# Fitting a nanobody to the β-sheet of HPr

The site on this Planctomycetaceae phosphocarrier protein, HPr, is mostly exposed β-sheet, where a few nonpolar side chains sit among glutamates and other polar groups. A binder has to cover the nonpolar spots while compensating any polar groups it takes out of water.

Target sequence: MMEPRHIEMGDLHSCSEEVIVNLEHGLHLVPCSKIAELARSHECEIHIRKLDQVVDAKAVFDLMTLRADQGTHLIIEAEGPFAEQAVQQMRDLFENDFYVDRSRPS

Starting nanobody (VHH): EVQLLESGGGEVQPGGSLRLSCAASGFTISDYATSWYRQAPGKQREWVSTITKYGKTIYAESVKGRFTISRDNAKNTLYLQMSSLRAEDTAVYYCATLARPNPSPPFDWKEYWGQGTLVTVKP

All structures and binding effects here are computed rather than measured, so they may be mistaken. Numbering is sequential along each chain, with no antibody scheme. Target residues carry the label HPr, and all others belong to the nanobody. Each variant is built on and compared with the template, meaning the best design so far.

## CDR1 and CDR2 around HPr Ile20

Y32M+T50A replaces Tyr32, which grazes HPr Glu18, and Thr50, which rests on HPr Ile20. Predicted affinity is essentially unchanged, and the template stays. Met32 is just as peripheral and Ala50 hardly reaches HPr Ile20, suggesting that the threonine's packing contributes little.

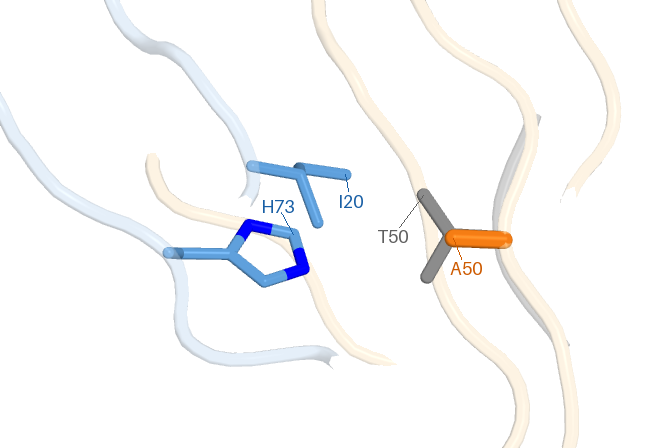
T50A beside HPr Ile20 and His73, with the old side chain gray, the new one orange and target residues blue. Throughout, dashed lines are the polar contacts of just the one model drawn; a bond that most other predictions lack is treated as absent in the text.

In A33W+S35Y, the outgoing Ala33 touches HPr Ile20 and hydrogen-bonds through its backbone to HPr Glu18, while Ser35 bonds to HPr His73. This variant underperforms badly in silico. It has no reliable bound pose, perhaps because two large rings cannot fit where small residues lie against the sheet.

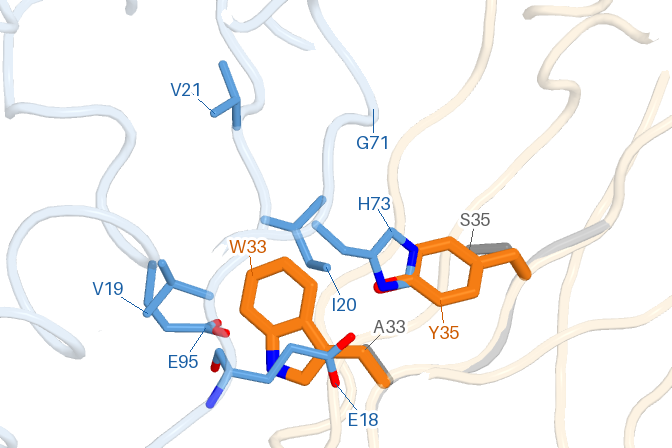
A33W+S35Y overlaid on the template's pose, near HPr Glu18, Ile20 and His73.

## CDR3 and the CDR2 flank

S104Y+W109L changes Ser104, which has no lasting contact, and Trp109, which hydrogen-bonds to HPr Ser16 and covers HPr Ser16, Glu17, Glu18 and Ile75. Predicted affinity decreases sharply, and no convincing complex emerges. Losing the broad indole is the likelier cause, although the two replacements are not separated.

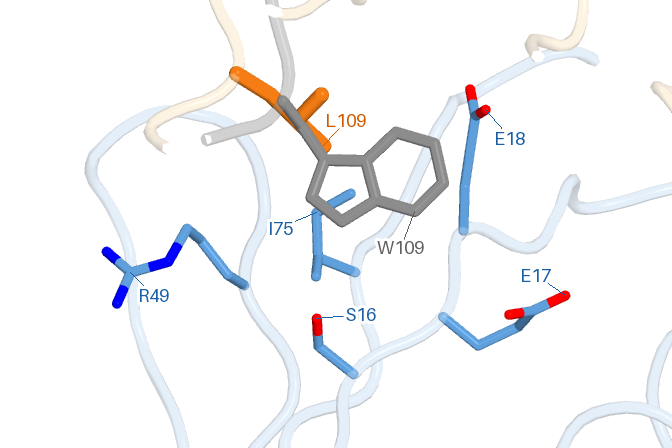
W109L with HPr Ser16, Glu17, Glu18 and Ile75.

P106T+E111F replaces Pro106, which has no steady partner, and Glu111, which brushes HPr Leu51. The pair is predicted to strengthen binding and becomes the template. Phe111 lies against HPr His73, while Thr106 makes no consistent contact. Elsewhere, Phe107 reaches HPr Glu79 and Thr52 loses its hydrogen bond to HPr Glu95. An aromatic ring plausibly covers the histidine at a lower desolvation cost than a carboxylate.

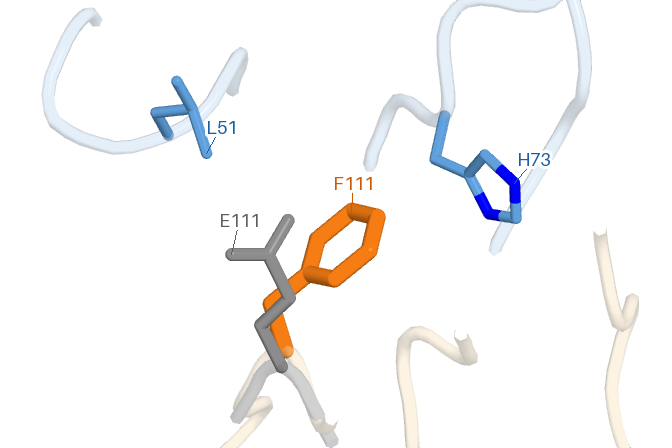
E111F beside HPr Leu51 and His73.

I58A+T106P+F111E shortens Ile58, which leans on HPr Asn22, and reverts both the unengaged Thr106 and Phe111, the partner of HPr His73. It underperforms heavily in silico and cannot be placed with confidence. Since this is simply the starting sequence plus I58A, the lost pose suggests that bulk at position 58 matters.

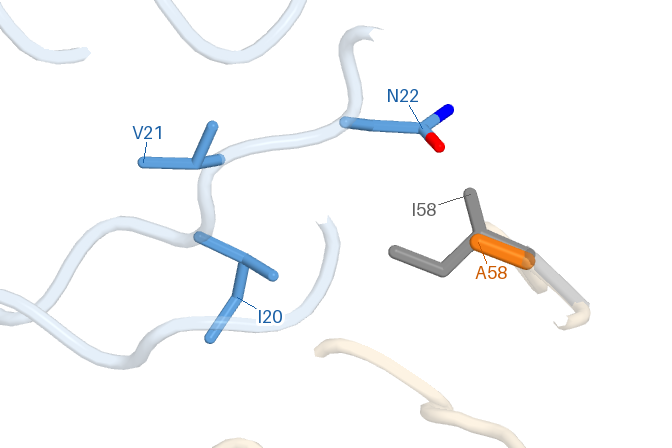
I58A near HPr Ile20, Val21 and Asn22.

A33T+T52H alters Ala33, at HPr Glu18 and Ile20, and Thr52, which now only skims HPr Ile20 and Glu95. The result is a large decrease in predicted affinity. Thr33 keeps the backbone bond but touches HPr His73 instead of HPr Ile20, His52 meets HPr Glu95, and Tyr54 loses its bond to HPr Glu17. A branched polar residue may suit position 33 poorly, though the histidine could equally be responsible.

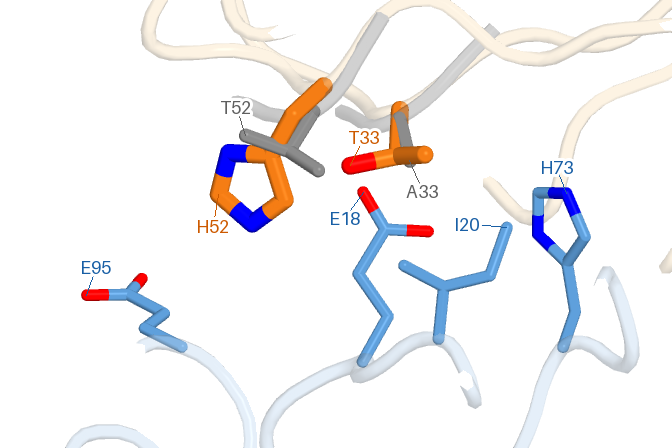
A33T+T52H with HPr Glu18, Ile20, His73 and Glu95.

## The middle of the sheet and its surroundings

L98Y replaces a CDR3 leucine seated on HPr Glu18, His73 and Ile75. It outperforms the template in silico and is carried forward. Tyr98 keeps those contacts and adds a hydrogen bond to the backbone of HPr Leu51. Thr106 also settles onto HPr Ser14 and Cys15, with a backbone bond to HPr Ser16. Tyrosine probably suits this mixed surface because its ring preserves the packing while its hydroxyl reaches a polar partner.

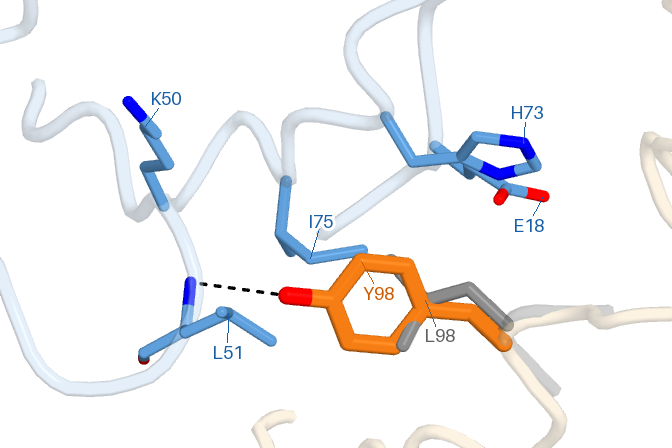
L98Y among HPr Glu18, Leu51, His73 and Ile75.

A33L enlarges the alanine next to HPr Glu18 and Ile20. Predicted affinity holds level, so the template keeps Ala33. Leu33 retains the backbone bond and spreads over HPr Glu18, Val19 and Ile20, and Tyr37 gains a bond to the HPr Gly71 backbone. However, Tyr54 loses its bond to HPr Glu17 and its packing against HPr Arg91 and Glu95, so gains and losses may cancel.

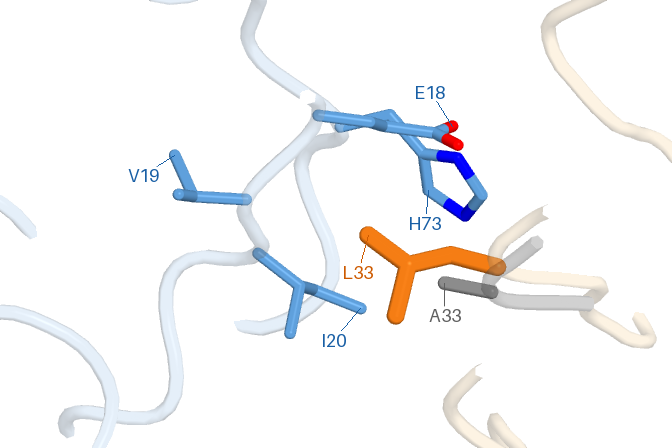
A33L with HPr Glu18, Val19 and Ile20.

S104R puts a charge in place of a CDR3 serine with no regular target contact. The variant performs about the same in silico and is not kept. Arg104 finds no stable partner either, presumably remaining in solvent.

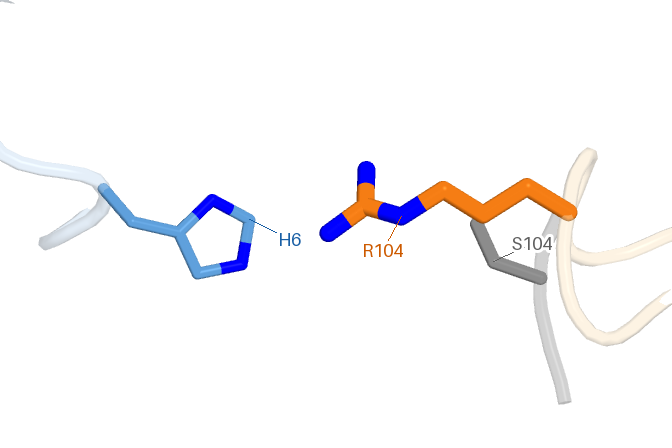
S104R shown with HPr His6.

## The edges at HPr Asn22 and Leu51

T52R+I58H+T106P replaces Thr52, loosely beside HPr Ile20 and Glu95; Ile58, on HPr Asn22; and Thr106, along HPr Ser14 to Ser16. Together they are predicted to weaken binding. Arg52 bonds to the HPr Ile20 backbone and forms a salt bridge with HPr Asp97, and His58 hydrogen-bonds to HPr Asn22. But Pro106 loses hold of the strand, and Tyr54 gives up its bonds to HPr Glu17 and Arg91. The new polar contacts apparently cannot repay these costs.

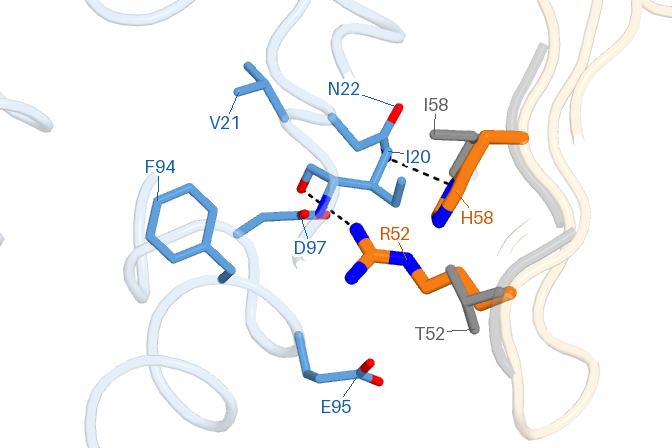
T52R+I58H near HPr Ile20, Asn22, Glu95 and Asp97.

F111I removes the ring that now sits against HPr Leu51 and His73. Predicted affinity decreases. Ile111 maintains neither contact, which suggests that hydrophobicity is not enough here without the reach and flat face of phenylalanine.

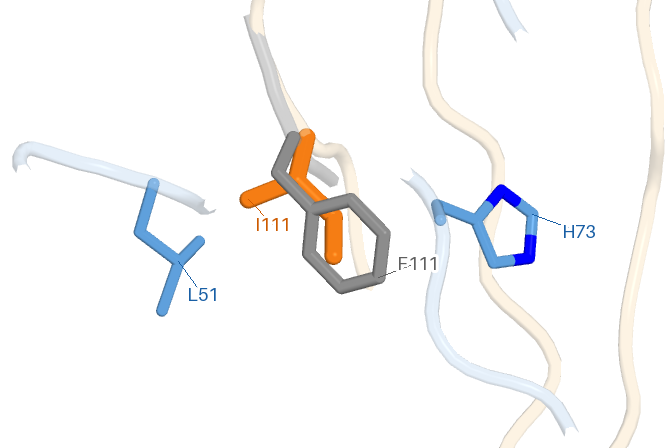
F111I beside HPr Leu51 and His73.

W109F+F111I removes that same ring from HPr Leu51 and His73 and shrinks Trp109, which spans HPr Ser16 to Glu18 and HPr Ile75. This pair is predicted to weaken binding greatly, leaving no trustworthy pose. Because F111I alone is milder, W109F seems to add a penalty, perhaps because phenylalanine covers less surface and has no side-chain donor for HPr Ser16.

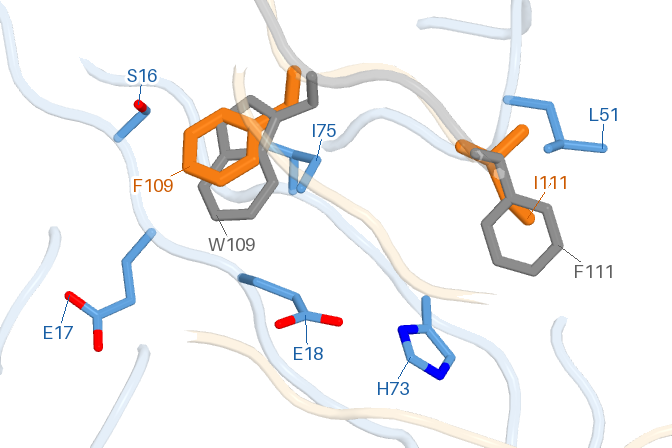
W109F+F111I with HPr Ser16, Glu18, Leu51, His73 and Ile75.

I58H+T106P+K110E changes Ile58 at HPr Asn22, Thr106 along HPr Ser14 to Ser16, and Lys110, which has no persistent contact. The variant underperforms in silico. His58 again bonds to HPr Asn22, neither Pro106 nor Glu110 engages the target, and Lys56 loses its salt bridge to HPr Asp97. The lost strand contacts are a plausible cause, but the histidine or the extra negative charge near an acidic target may contribute.

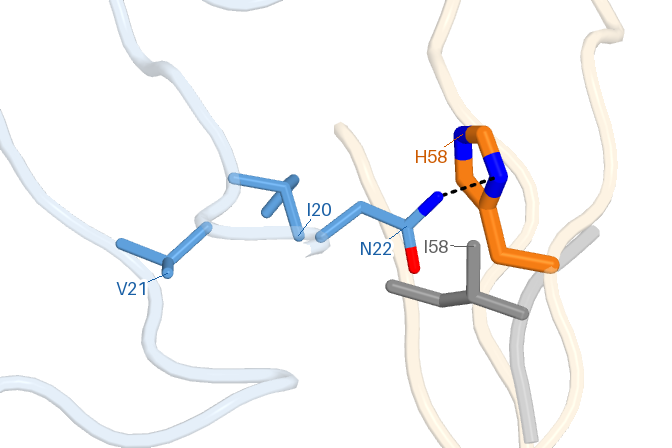
I58H near HPr Ile20, Val21 and Asn22.

## Along HPr Glu17 to Asn22

Y32R+A33R+Y54L replaces Tyr32, at the fringe of HPr Glu18; Ala33, on HPr Glu18 and Ile20; and Tyr54, which bonds to HPr Glu17 and Arg91 and touches HPr Glu95. Predicted affinity decreases steeply. With no dependable pose, contacts cannot explain why, although fitting a long, charged arginine at position 33 may be difficult.

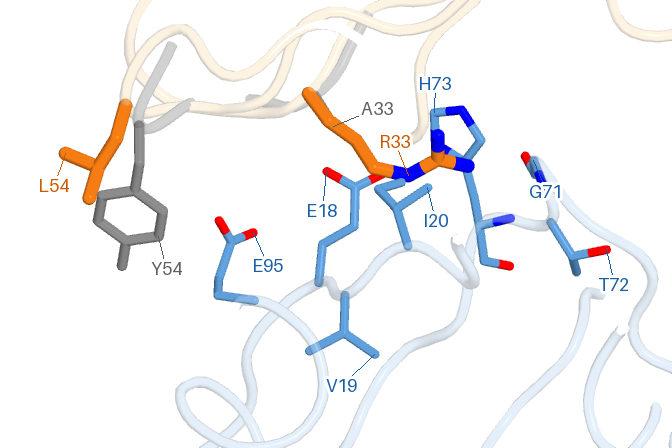
A33R+Y54L overlaid on the template's pose, near HPr Glu18, Ile20, His73 and Glu95.

A33L+I58L+P105N changes Ala33 at HPr Glu18 and Ile20, Ile58 at HPr Asn22, and Pro105, which lacks a steady contact. Predicted affinity increases, and all three replacements enter the template. Leu33 covers HPr Glu18 to Ile20, with the same Tyr37 gain and Tyr54 losses as before. Leu58 still meets HPr Asn22, and Asn105 finds no lasting partner. Since A33L alone is neutral, the benefit probably involves one or both of the other replacements, but the contacts do not show how.

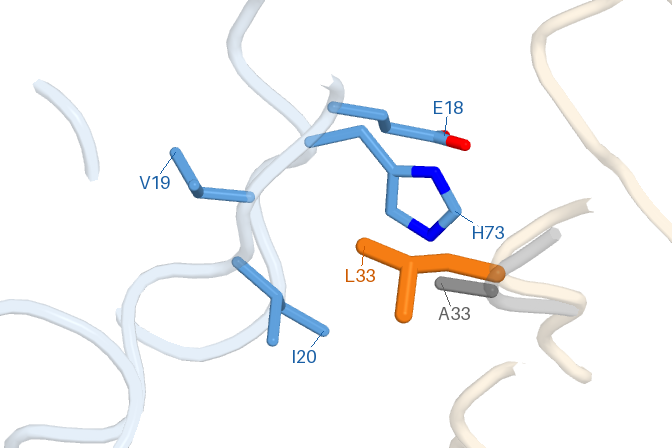
A33L among HPr Glu18, Val19, Ile20 and His73.

## The strands beneath CDR3

L58A+Y98L+T106P trims Leu58 at HPr Asn22 and reverts two CDR3 residues: Tyr98, on HPr Glu18, Leu51, His73 and Ile75, and Thr106, whose strand contacts now include a hydrogen bond to HPr Ser14. In silico, it underperforms by a wide margin. Ala58 still touches HPr Asn22, and Pro106 keeps some contact with HPr Ser14 and Ser16. Leu98, however, lacks the HPr Leu51 bond and the HPr Ile75 contact, and Leu33 comes off HPr Ile20. Losing the tyrosine probably explains part of the decline, given its earlier benefit on its own.

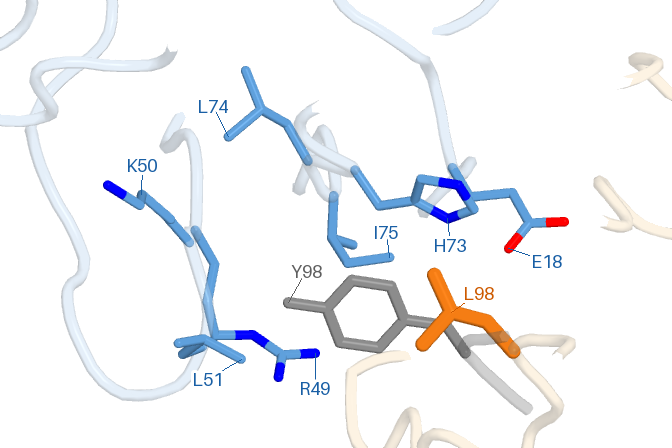
Y98L among HPr Glu18, Leu51, His73 and Ile75.

Y98I+F107R replaces the same central tyrosine along with Phe107, which lies over HPr Ser14, Ser16 and Glu77 and makes a backbone bond to HPr Arg49. The pair is predicted to weaken binding substantially. Ile98 retains only HPr His73 and Ile75. Arg107 forms salt bridges with HPr Glu77 and Glu79 but also comes close to the positive HPr Arg49. Repulsion and lost aromatic packing may together outweigh the new ion pairs.

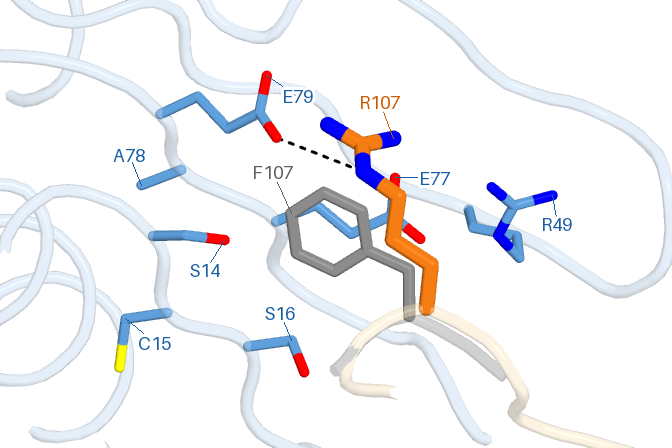
F107R with HPr Ser14, Ser16, Arg49, Glu77 and Glu79.

## The whole interface

The best design is the starting nanobody with A33L+I58L+L98Y+P105N+P106T+E111F. It far outperforms the start in silico, and its interface is modelled with confidence.

Final sequence: EVQLLESGGGEVQPGGSLRLSCAASGFTISDYLTSWYRQAPGKQREWVSTITKYGKTLYAESVKGRFTISRDNAKNTLYLQMSSLRAEDTAVYYCATYARPNPSNTFDWKFYWGQGTLVTVKP

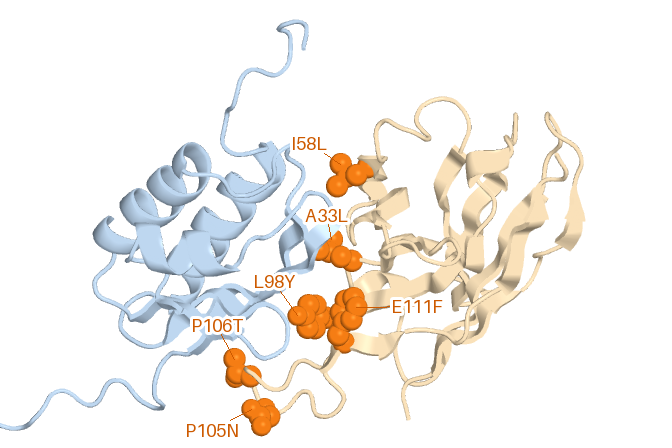
The final complex, with HPr pale blue, the nanobody pale orange and side chains that differ from the start as orange spheres.

The predictions favor an aromatic CDR3 spread across the sheet. The clearest cases are Tyr98, which combines packing with a bond to the HPr Leu51 backbone; Trp109, which covers and bonds to the strand at HPr Ser16; and Phe111, over HPr Leu51 and His73. Thr106 and Phe107 also look worth keeping, although their evidence comes from combined replacements.

Outside CDR3, the models favor alanine or leucine at position 33, against HPr Ile20, and leucine or isoleucine at position 58, against HPr Asn22. They disfavor shrinking the CDR3 aromatics, as well as the combinations that restore Pro106, cut position 58 to alanine, or put tryptophan, threonine or arginine at position 33. Despite the site's many acidic residues, neither variant that adds arginine salt bridges improves predicted affinity, so close packing with well-placed hydrogen bonds looks the better route.